The target was the aconitase A/isopropylmalate dehydratase small subunit swivel domain-containing protein from bacteria.

Target sequence: MSFDLNSVITGRVWKFGDSIETDAINPYYRYPSMEELKKHTMEVYRPEFPHEAKPGDIIVAGRNFGCGSHRPGLVLKEIGIAAIVVESASRLFLRNSIALPMPIFIAPGVGELVADGETLEVDYRNTRLRNVTTGATGALRKYPPTIEAIFAAGGLGAFTRRRYLAELAAQASPTLDPAPEGRGKSRPLLGRRVGMREKQRFSASSKNGEEL

Starting minibinder sequence: SNEIIFKIIDIYVEFFAVKGKTDEDYDDFIEELREIAKSDDLTEFQKGFVLKLVDLVEKLMEDFAND

Modelled complex:
């Protein structure tokens, strides 16, 4: 099933608190296969969740969702969670969700909008949440256009491959004049920091290299 | 062929989604992409595309910094 930001998502809410850790979402050190991970995801917070969650259910949580360092929430996608709606998320979890993709939405105030077990409607196109159970409404934040395009393509990999293939096809047609160069110069790289890190040569350790 | 470039894209995705944590990690990865863009295993078009991945990493980092 393709993810579509313009589709309205409606589902039963599983509510969690602040600072949900990636190791609780994905306890891969204890459970090295996806089949086992699905049985144990989030169980440290709610033992019933991995056994009672259904495809189409929605996670609602507080601030700093997915804090920690490893193994983002592929397991949540695998059990069919339709969306994650949070007060805020860690940058790493957001990047992983965009890359997968796993639908995630930032909505300050969502914790007061909906209670556990209620039904939530997520309408990203109109940046609106609706508690179907109570009729209350709320808002969610809009992503920058590049991130919207990545979600629409089906993740960062699909987005980037599609772009490559489109540019390759354009190269085979009449040679196009270069687009006008942007007025901005290349920005300095992120580095105000100079660090000493071991560089790795490229290896096959992508998404296809298994997040198990 | 597309195999090599798709593998590079997969590595790029894994870096962005999992491995890239600090500004230094990103600077190192961008340098690695620039070295890959020099590889004799790539066509000139593919070398150019790898350099566009550098621009995309920078753009994504900007978009995340503002969120």
């Amino acid at each position: 099933m393709s993810f579509d930001l313009n589709s309205v998502i409606t589902g039963r809410v599983w509510k969690f608190g602040d600072s949900i850790e990636t190791d609780a979402i994905n306890p891969y050190y204890r459970y090295p296969s996806m089949e086992e991970l699905k049985k144990h995801t989030m169980e440290v917070y709610r033992p019933e969740f991995p056994h009672e969650a259904k495809p189409g259910d929605i996670i609602v949580a507080g601030r700093n969702f997915g804090c920690g360092s490893h193994r983002p929430g592929l397991v949540l996608k695998e059990i069919g969670i339709a969306a994650i709606v949070v007060e805020s998320a860690s940058r790493l979890f957001l990047r992983n969700s965009i890359a997968l993709p796993m639908p995630i939405f930032i909505a300050p105030g969502v914790g007061e909008l909906v209670a556990d077990g209620e039904t939530l409607e997520v309408d990203y196109r109109n940046t609106r949440l609706r508690n179907v159970t109570t009729g209350a409404t709320g808002a969610l934040r809009k992503y920058p256009p590049t991130i919207e395009a990545i979600f629409a393509a089906g993740g960062l990999g699909a987005f980037t491959r599609r772009r490559y293939l489109a540019e390759l096809a354009a190269q085979a047609s009449p040679t196009l004049d270069p687009a006008p160069e942007g007025r901005g110069k290349s920005r300095p790289l992120l580095g105000r920091r100079v660090g000493m890190r071991e560089k790795q040569r490229f290896s096959a350790s992508s998404k296809n290299g298994e997040e198990l | 062929s597309n195999e090599i470039i798709f593998k590079i894209i997969d590595i790029y995705v894994e870096f962005f989604a999992v491995k890239g944590k600090t500004d230094e990690d990103y600077d190192d990865f961008i340098e690695e992409l620039r070295e890959i863009a020099k590889s004799d295993d790539l066509t000139e078009f593919q070398k150019g595309f790898v350099l566009k991945l550098v621009d995309l990493v920078e753009k994504l980092m900007e978009d995340f910094a503002n969120d």

All structures and effects on binding described here were a prediction model's informed guesses, and none was measured.

Against the target, the Ala65Arg variant was predicted to perform on par with the starting binder, which remained the current lead. The binder's loop residue Ala65 had only grazed target Arg91, and arginine put a like charge beside it. A new hydrogen bond from binder Asn2 to target Tyr164 may have offset any repulsion.

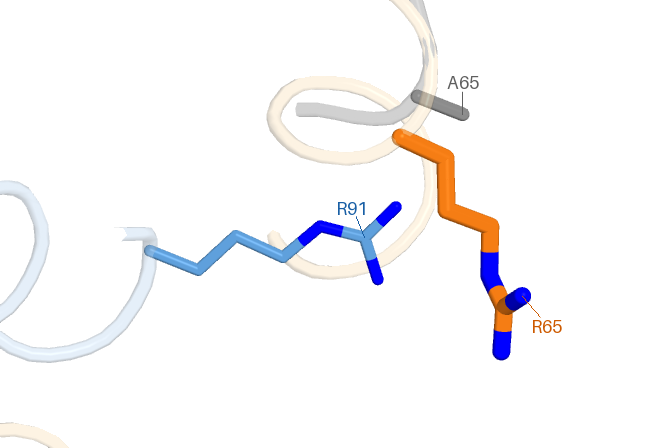
Ala65Arg beside target Arg91, with the old side chain in gray, the new one in orange and the target in blue. These views use one predicted model apiece and draw its polar contacts as dashes; the description keeps to bonds found in a majority of the models.

With Ile11Tyr/Ala17Arg/Lys21Thr/Asp23Trp, modelled binding dropped. In the binder's first helix, Tyr11 lost isoleucine's contact with target Phe202, while Arg17 reached target Leu100 and made a backbone hydrogen bond with Asn96. Loop residue Thr21 rested against target His70 but lacked lysine's hydrogen bond to the Ser69 backbone, and position 23 stayed unengaged. No single replacement could be blamed.

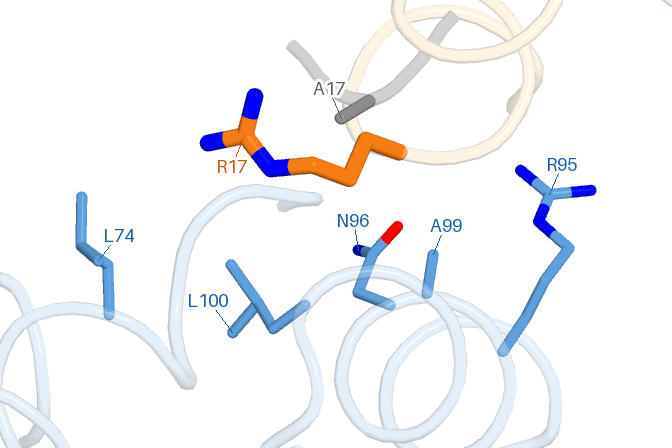
Ala17Arg with target Leu74, Arg95, Asn96, Ala99 and Leu100.

Leu56Ile left predicted affinity diminished relative to the current lead. In the binder's third helix, leucine had lain against target Phe159, whereas isoleucine met Arg163 as the binder moved. Branching closer to the backbone probably made it a poorer fit for the aromatic ring.

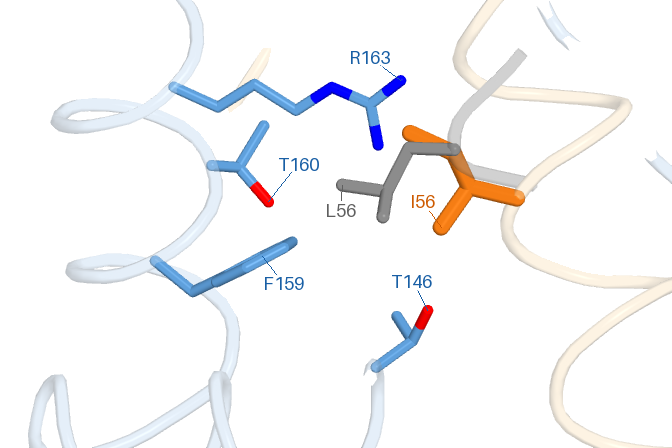
Leu56Ile with target Thr146, Phe159, Thr160 and Arg163.

The affinity computed for Lys21Glu exceeded that of the current lead, and this design took its place. The binder's loop traded its hydrogen bond to the target Ser69 backbone for one to His70. An acid plausibly suited the neighborhood of target Arg71 and Arg95 better than lysine did. The binder also resettled, losing hydrogen bonds from Gly20 and Tyr26 to target Arg95, while its Phe16 engaged target Asn96 and Ile98 and its Asn2 bonded to Tyr164.

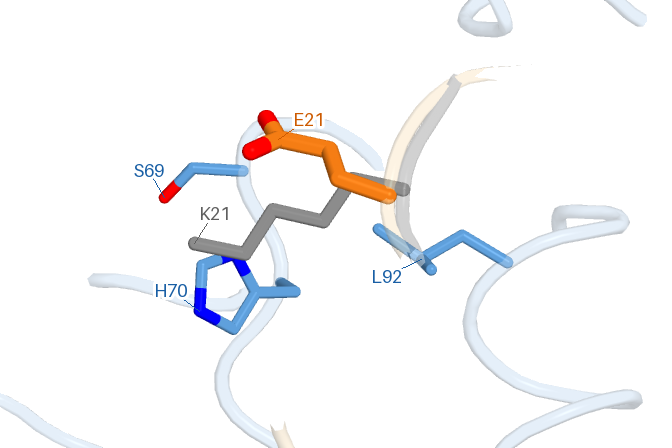
Lys21Glu with target Ser69, His70 and Leu92, the old binder overlaid on the new pose.

The Tyr12Phe/Val13Leu/Thr22Gln/Phe49Ile variant performed far worse than the current lead in the prediction. Binder residues 12 and 13 both kept hold of target Leu156, but Leu13 gave up Ala99 for Gly157. Binder Ile49 retained target Tyr164 without Arg163, and position 22 made no lasting contact. The binder's Phe16 and Gln46 also lost hydrogen bonds, suggesting that the reshaped hydrophobic face sat less well.

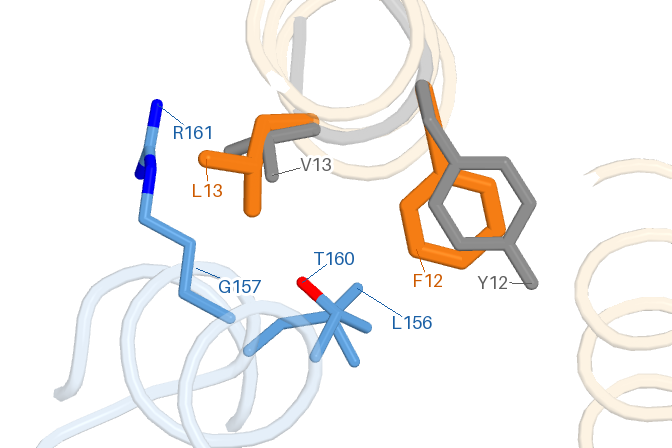
Val13Leu and Tyr12Phe with target Leu156, Gly157, Thr160 and Arg161, the old binder overlaid on the new pose.

When Gly48Lys was tried, modelled binding held steady and the current lead stayed. Neither residue at this site in the binder's third helix engaged the target consistently. The hydrogen bond from binder Glu21 to target His70 disappeared without evident cost, so that bond alone probably did not explain glutamate's advantage.

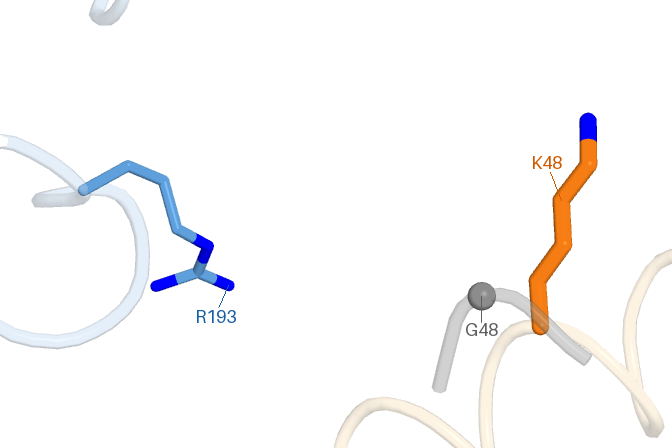
Gly48Lys with target Arg193.

Asp55Glu retained the predicted affinity of the current lead and was not carried forward. Both acids, also on the binder's third helix, stayed clear of the target, so the extra length presumably mattered little. Binder Glu21 again lost its hydrogen bond.

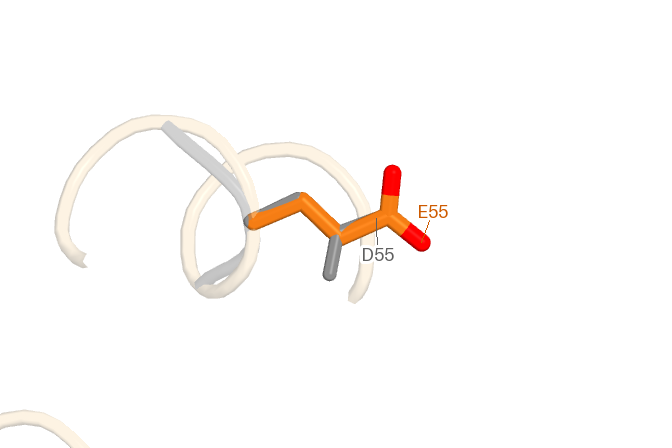
Asp55Glu, with the old binder overlaid on the new pose and no target residue near enough to draw.

The affinity expected from Val18Phe/Gly20Ala/Asp41Glu/Leu60Ile surpassed that of the current lead, and all four replacements were kept. In the binder's first helix, Val18 had merely brushed target His70, whereas phenylalanine reached the hydrophobic Leu74 and Leu100. In the third helix, Ile60 added target Ile147 to leucine's contacts with Ile98 and Ile150. The binder's loop residues did little directly, with Ala20 skimming the target and Glu41 staying free. Better burial of nonpolar surface was a likely explanation, although no replacement was tested alone.

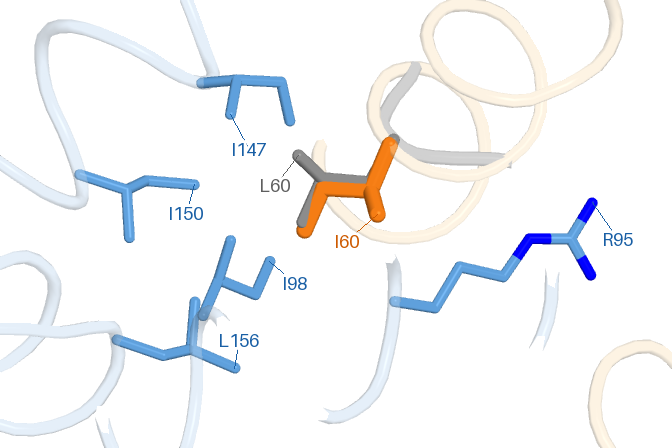
Leu60Ile with target Arg95, Ile98, Ile147, Ile150 and Leu156, the old binder overlaid on the new pose.

Against the target, Glu21Leu was predicted to do worse than the current lead. The binder's loop exchanged its hydrogen bond to target His70 for hydrophobic contact with Leu92. A new salt bridge between binder Glu14 and target Arg71 did not make up the difference. As with the earlier lysine, the comparison suggested that this spot preferred an acid.

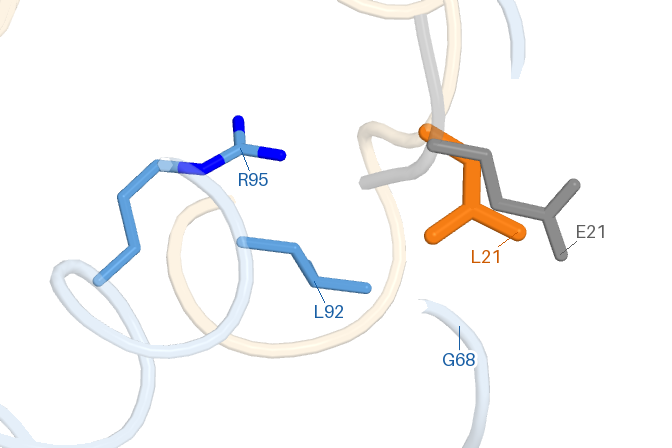
Glu21Leu with target Gly68, Leu92 and Arg95, the old binder overlaid on the new pose.

With Phe6Asp/Phe18Asp/Phe49Ala/Leu56Met, modelled binding fell sharply. Binder Asp6 formed a salt bridge with target Arg161 but gave up the ring's packing against Arg161, Tyr164 and Leu165. Binder Asp18 abandoned target Leu74 and Leu100, Ala49 had only a backbone hydrogen bond with Tyr164, and Met56 left Phe159 for Arg163 and Tyr164. The salt bridge apparently could not repay so much lost hydrophobic contact.

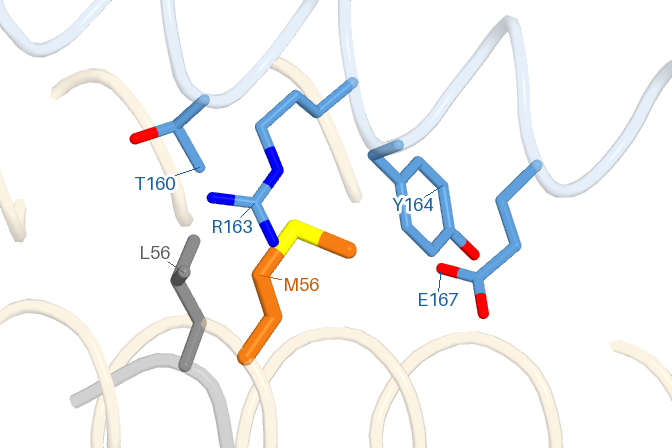
Leu56Met with target Thr160, Arg163, Tyr164 and Glu167.

Ile9Ala/Ala17Gly/Lys52His/Leu56Val left predicted affinity greatly diminished. Binder Ala9 no longer reached target Thr160 and Arg161, and Gly17 touched the target only lightly while possibly loosening its helix. Binder His52 turned the salt bridge with target Glu167 into a hydrogen bond. Both it and Val56 found additional neighbors, but in a different binding pose, so the added contacts did not imply a better fit.

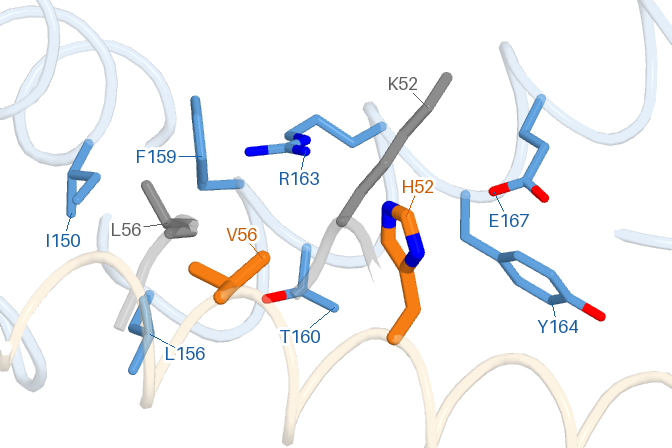
Leu56Val and Lys52His with target Ile150, Leu156, Phe159, Thr160, Arg163, Tyr164 and Glu167.

The affinity computed for Lys59Arg roughly equaled that of the current lead, which stayed in place. Either long, basic side chain on the binder's third helix lay against target Thr146. New contacts elsewhere with target Leu189 and Leu190 brought no evident benefit.

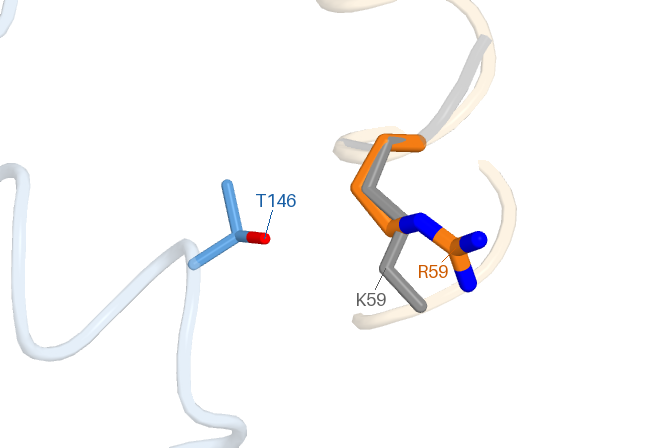
Lys59Arg with target Thr146, the old binder overlaid on the new pose.

The Phe49Gln variant was predicted to perform about as well as the current lead and was not adopted. Binder Gln49 still leaned on target Tyr164, and it traded contact with Arg163 for a hydrogen bond to Glu167. This site in the third helix therefore seemed not to require an aromatic ring.

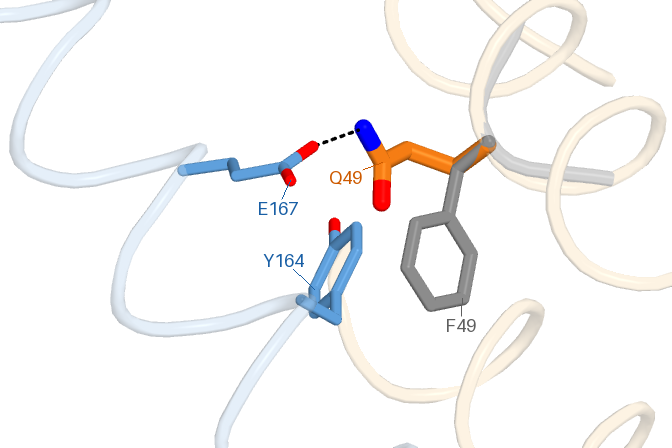
Phe49Gln with target Tyr164 and Glu167.

When Ile4Gln/Lys7Arg/Leu56Ile/Ile60Leu was tried, modelled binding declined. Binder position 4 stayed unengaged, and Arg7 picked up target Leu189. Binder Ile56 again left target Phe159 for Arg163, while the return to Leu60 lost Ile147. Since Leu56Ile had been unfavorable alone, it probably contributed here too.

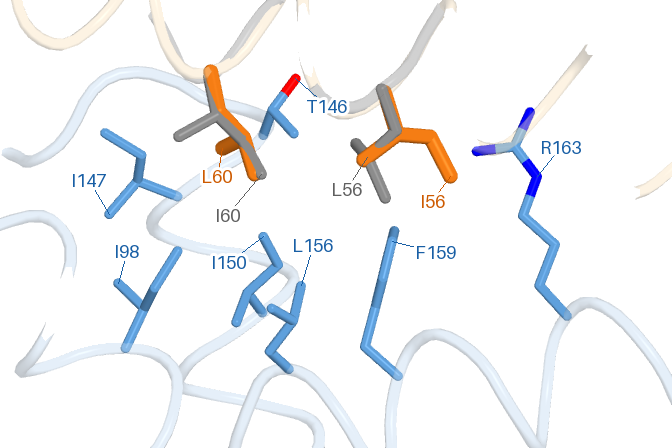
Ile60Leu and Leu56Ile with target Ile98, Thr146, Ile147, Ile150, Leu156, Phe159 and Arg163, the old binder overlaid on the new pose.

Ser1Lys/Ile5Trp/Glu21Ile/Ala65Glu left predicted affinity far below that of the current lead. The new residues at the binder's ends made no lasting contact. Binder Trp5 still met target Tyr164, but nearby Asn2 lost its hold on that ring, perhaps displaced by the added bulk. Binder Ile21 rested on target Ser69 and Leu92 without bonding to His70, echoing Glu21Leu, though its share of the loss was unclear.

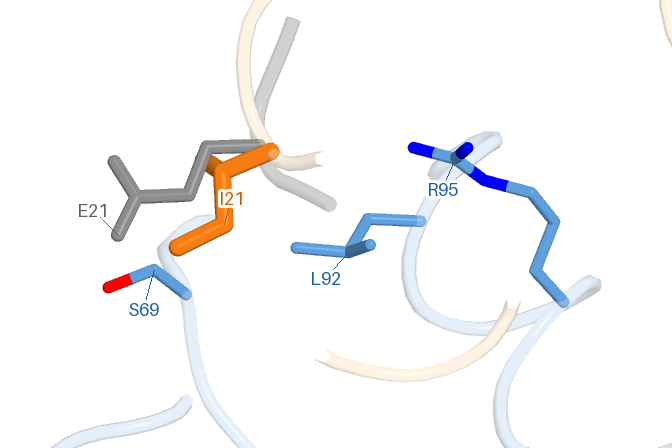
Glu21Ile with target Ser69, Leu92 and Arg95, the old binder overlaid on the new pose.

The affinity expected from Ala17Lys was about that of the current lead, which was retained. Alanine had only skirted the target, whereas lysine lay along target Ala99 and Leu100 and made a backbone hydrogen bond with Asn96. Binder Val13 and Phe18 lost those same nonpolar partners, so the gains and losses may have cancelled.

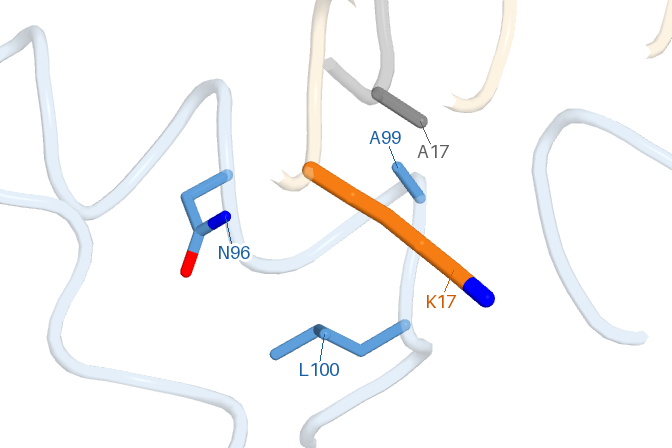
Ala17Lys with target Asn96, Ala99 and Leu100.

The best design overall carried Val18Phe/Gly20Ala/Lys21Glu/Asp41Glu/Leu60Ile. It was predicted to bind far better than the starting binder, with a confidently modelled interface.

Final sequence: SNEIIFKIIDIYVEFFAFKAETDEDYDDFIEELREIAKSDELTEFQKGFVLKLVDLVEKIMEDFAND

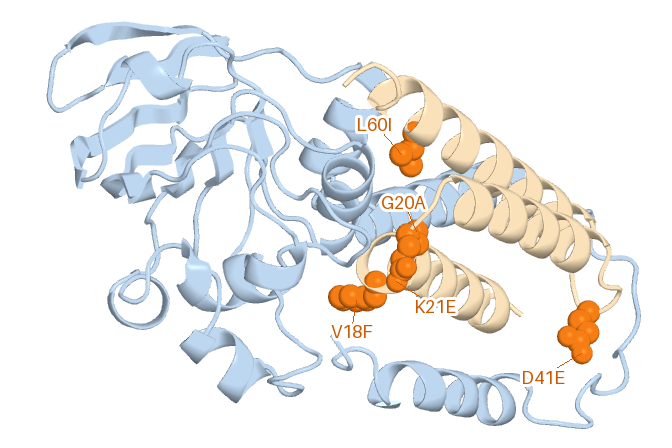
The final complex, with the target in pale blue, the binder in pale orange and the side chains that differ from the start as orange spheres.

The predictions favored a broad hydrophobic face along the target's helix from Leu156 to Gln171. Binder Ile5, Phe6, Ile9 and Phe45 covered the surface around target Arg161 and Tyr164, binder Tyr12, Val13 and Phe16 gathered at Leu156, and Leu56 fitted Phe159. The best design added an aromatic residue at position 18 for target Leu74 and Leu100, and placed Ile60 beside Phe64 against target Ile98 and Ile147. Its polar contacts included binder Asn2 and Gln46 with target Tyr164, Lys52 with Glu167, Asp23 with Arg95, and Glu21 with His70.

The clearest modelled preferences were for glutamate over lysine or leucine at binder position 21, and for leucine over isoleucine at 56. Position 49 accepted glutamine, and the single replacements at 17, 48, 55, 59 and 65 made little difference. Evidence from combined replacements, though less specific, argued against shrinking or charging the hydrophobic residues at positions 6, 9 and 18, even in exchange for a salt bridge.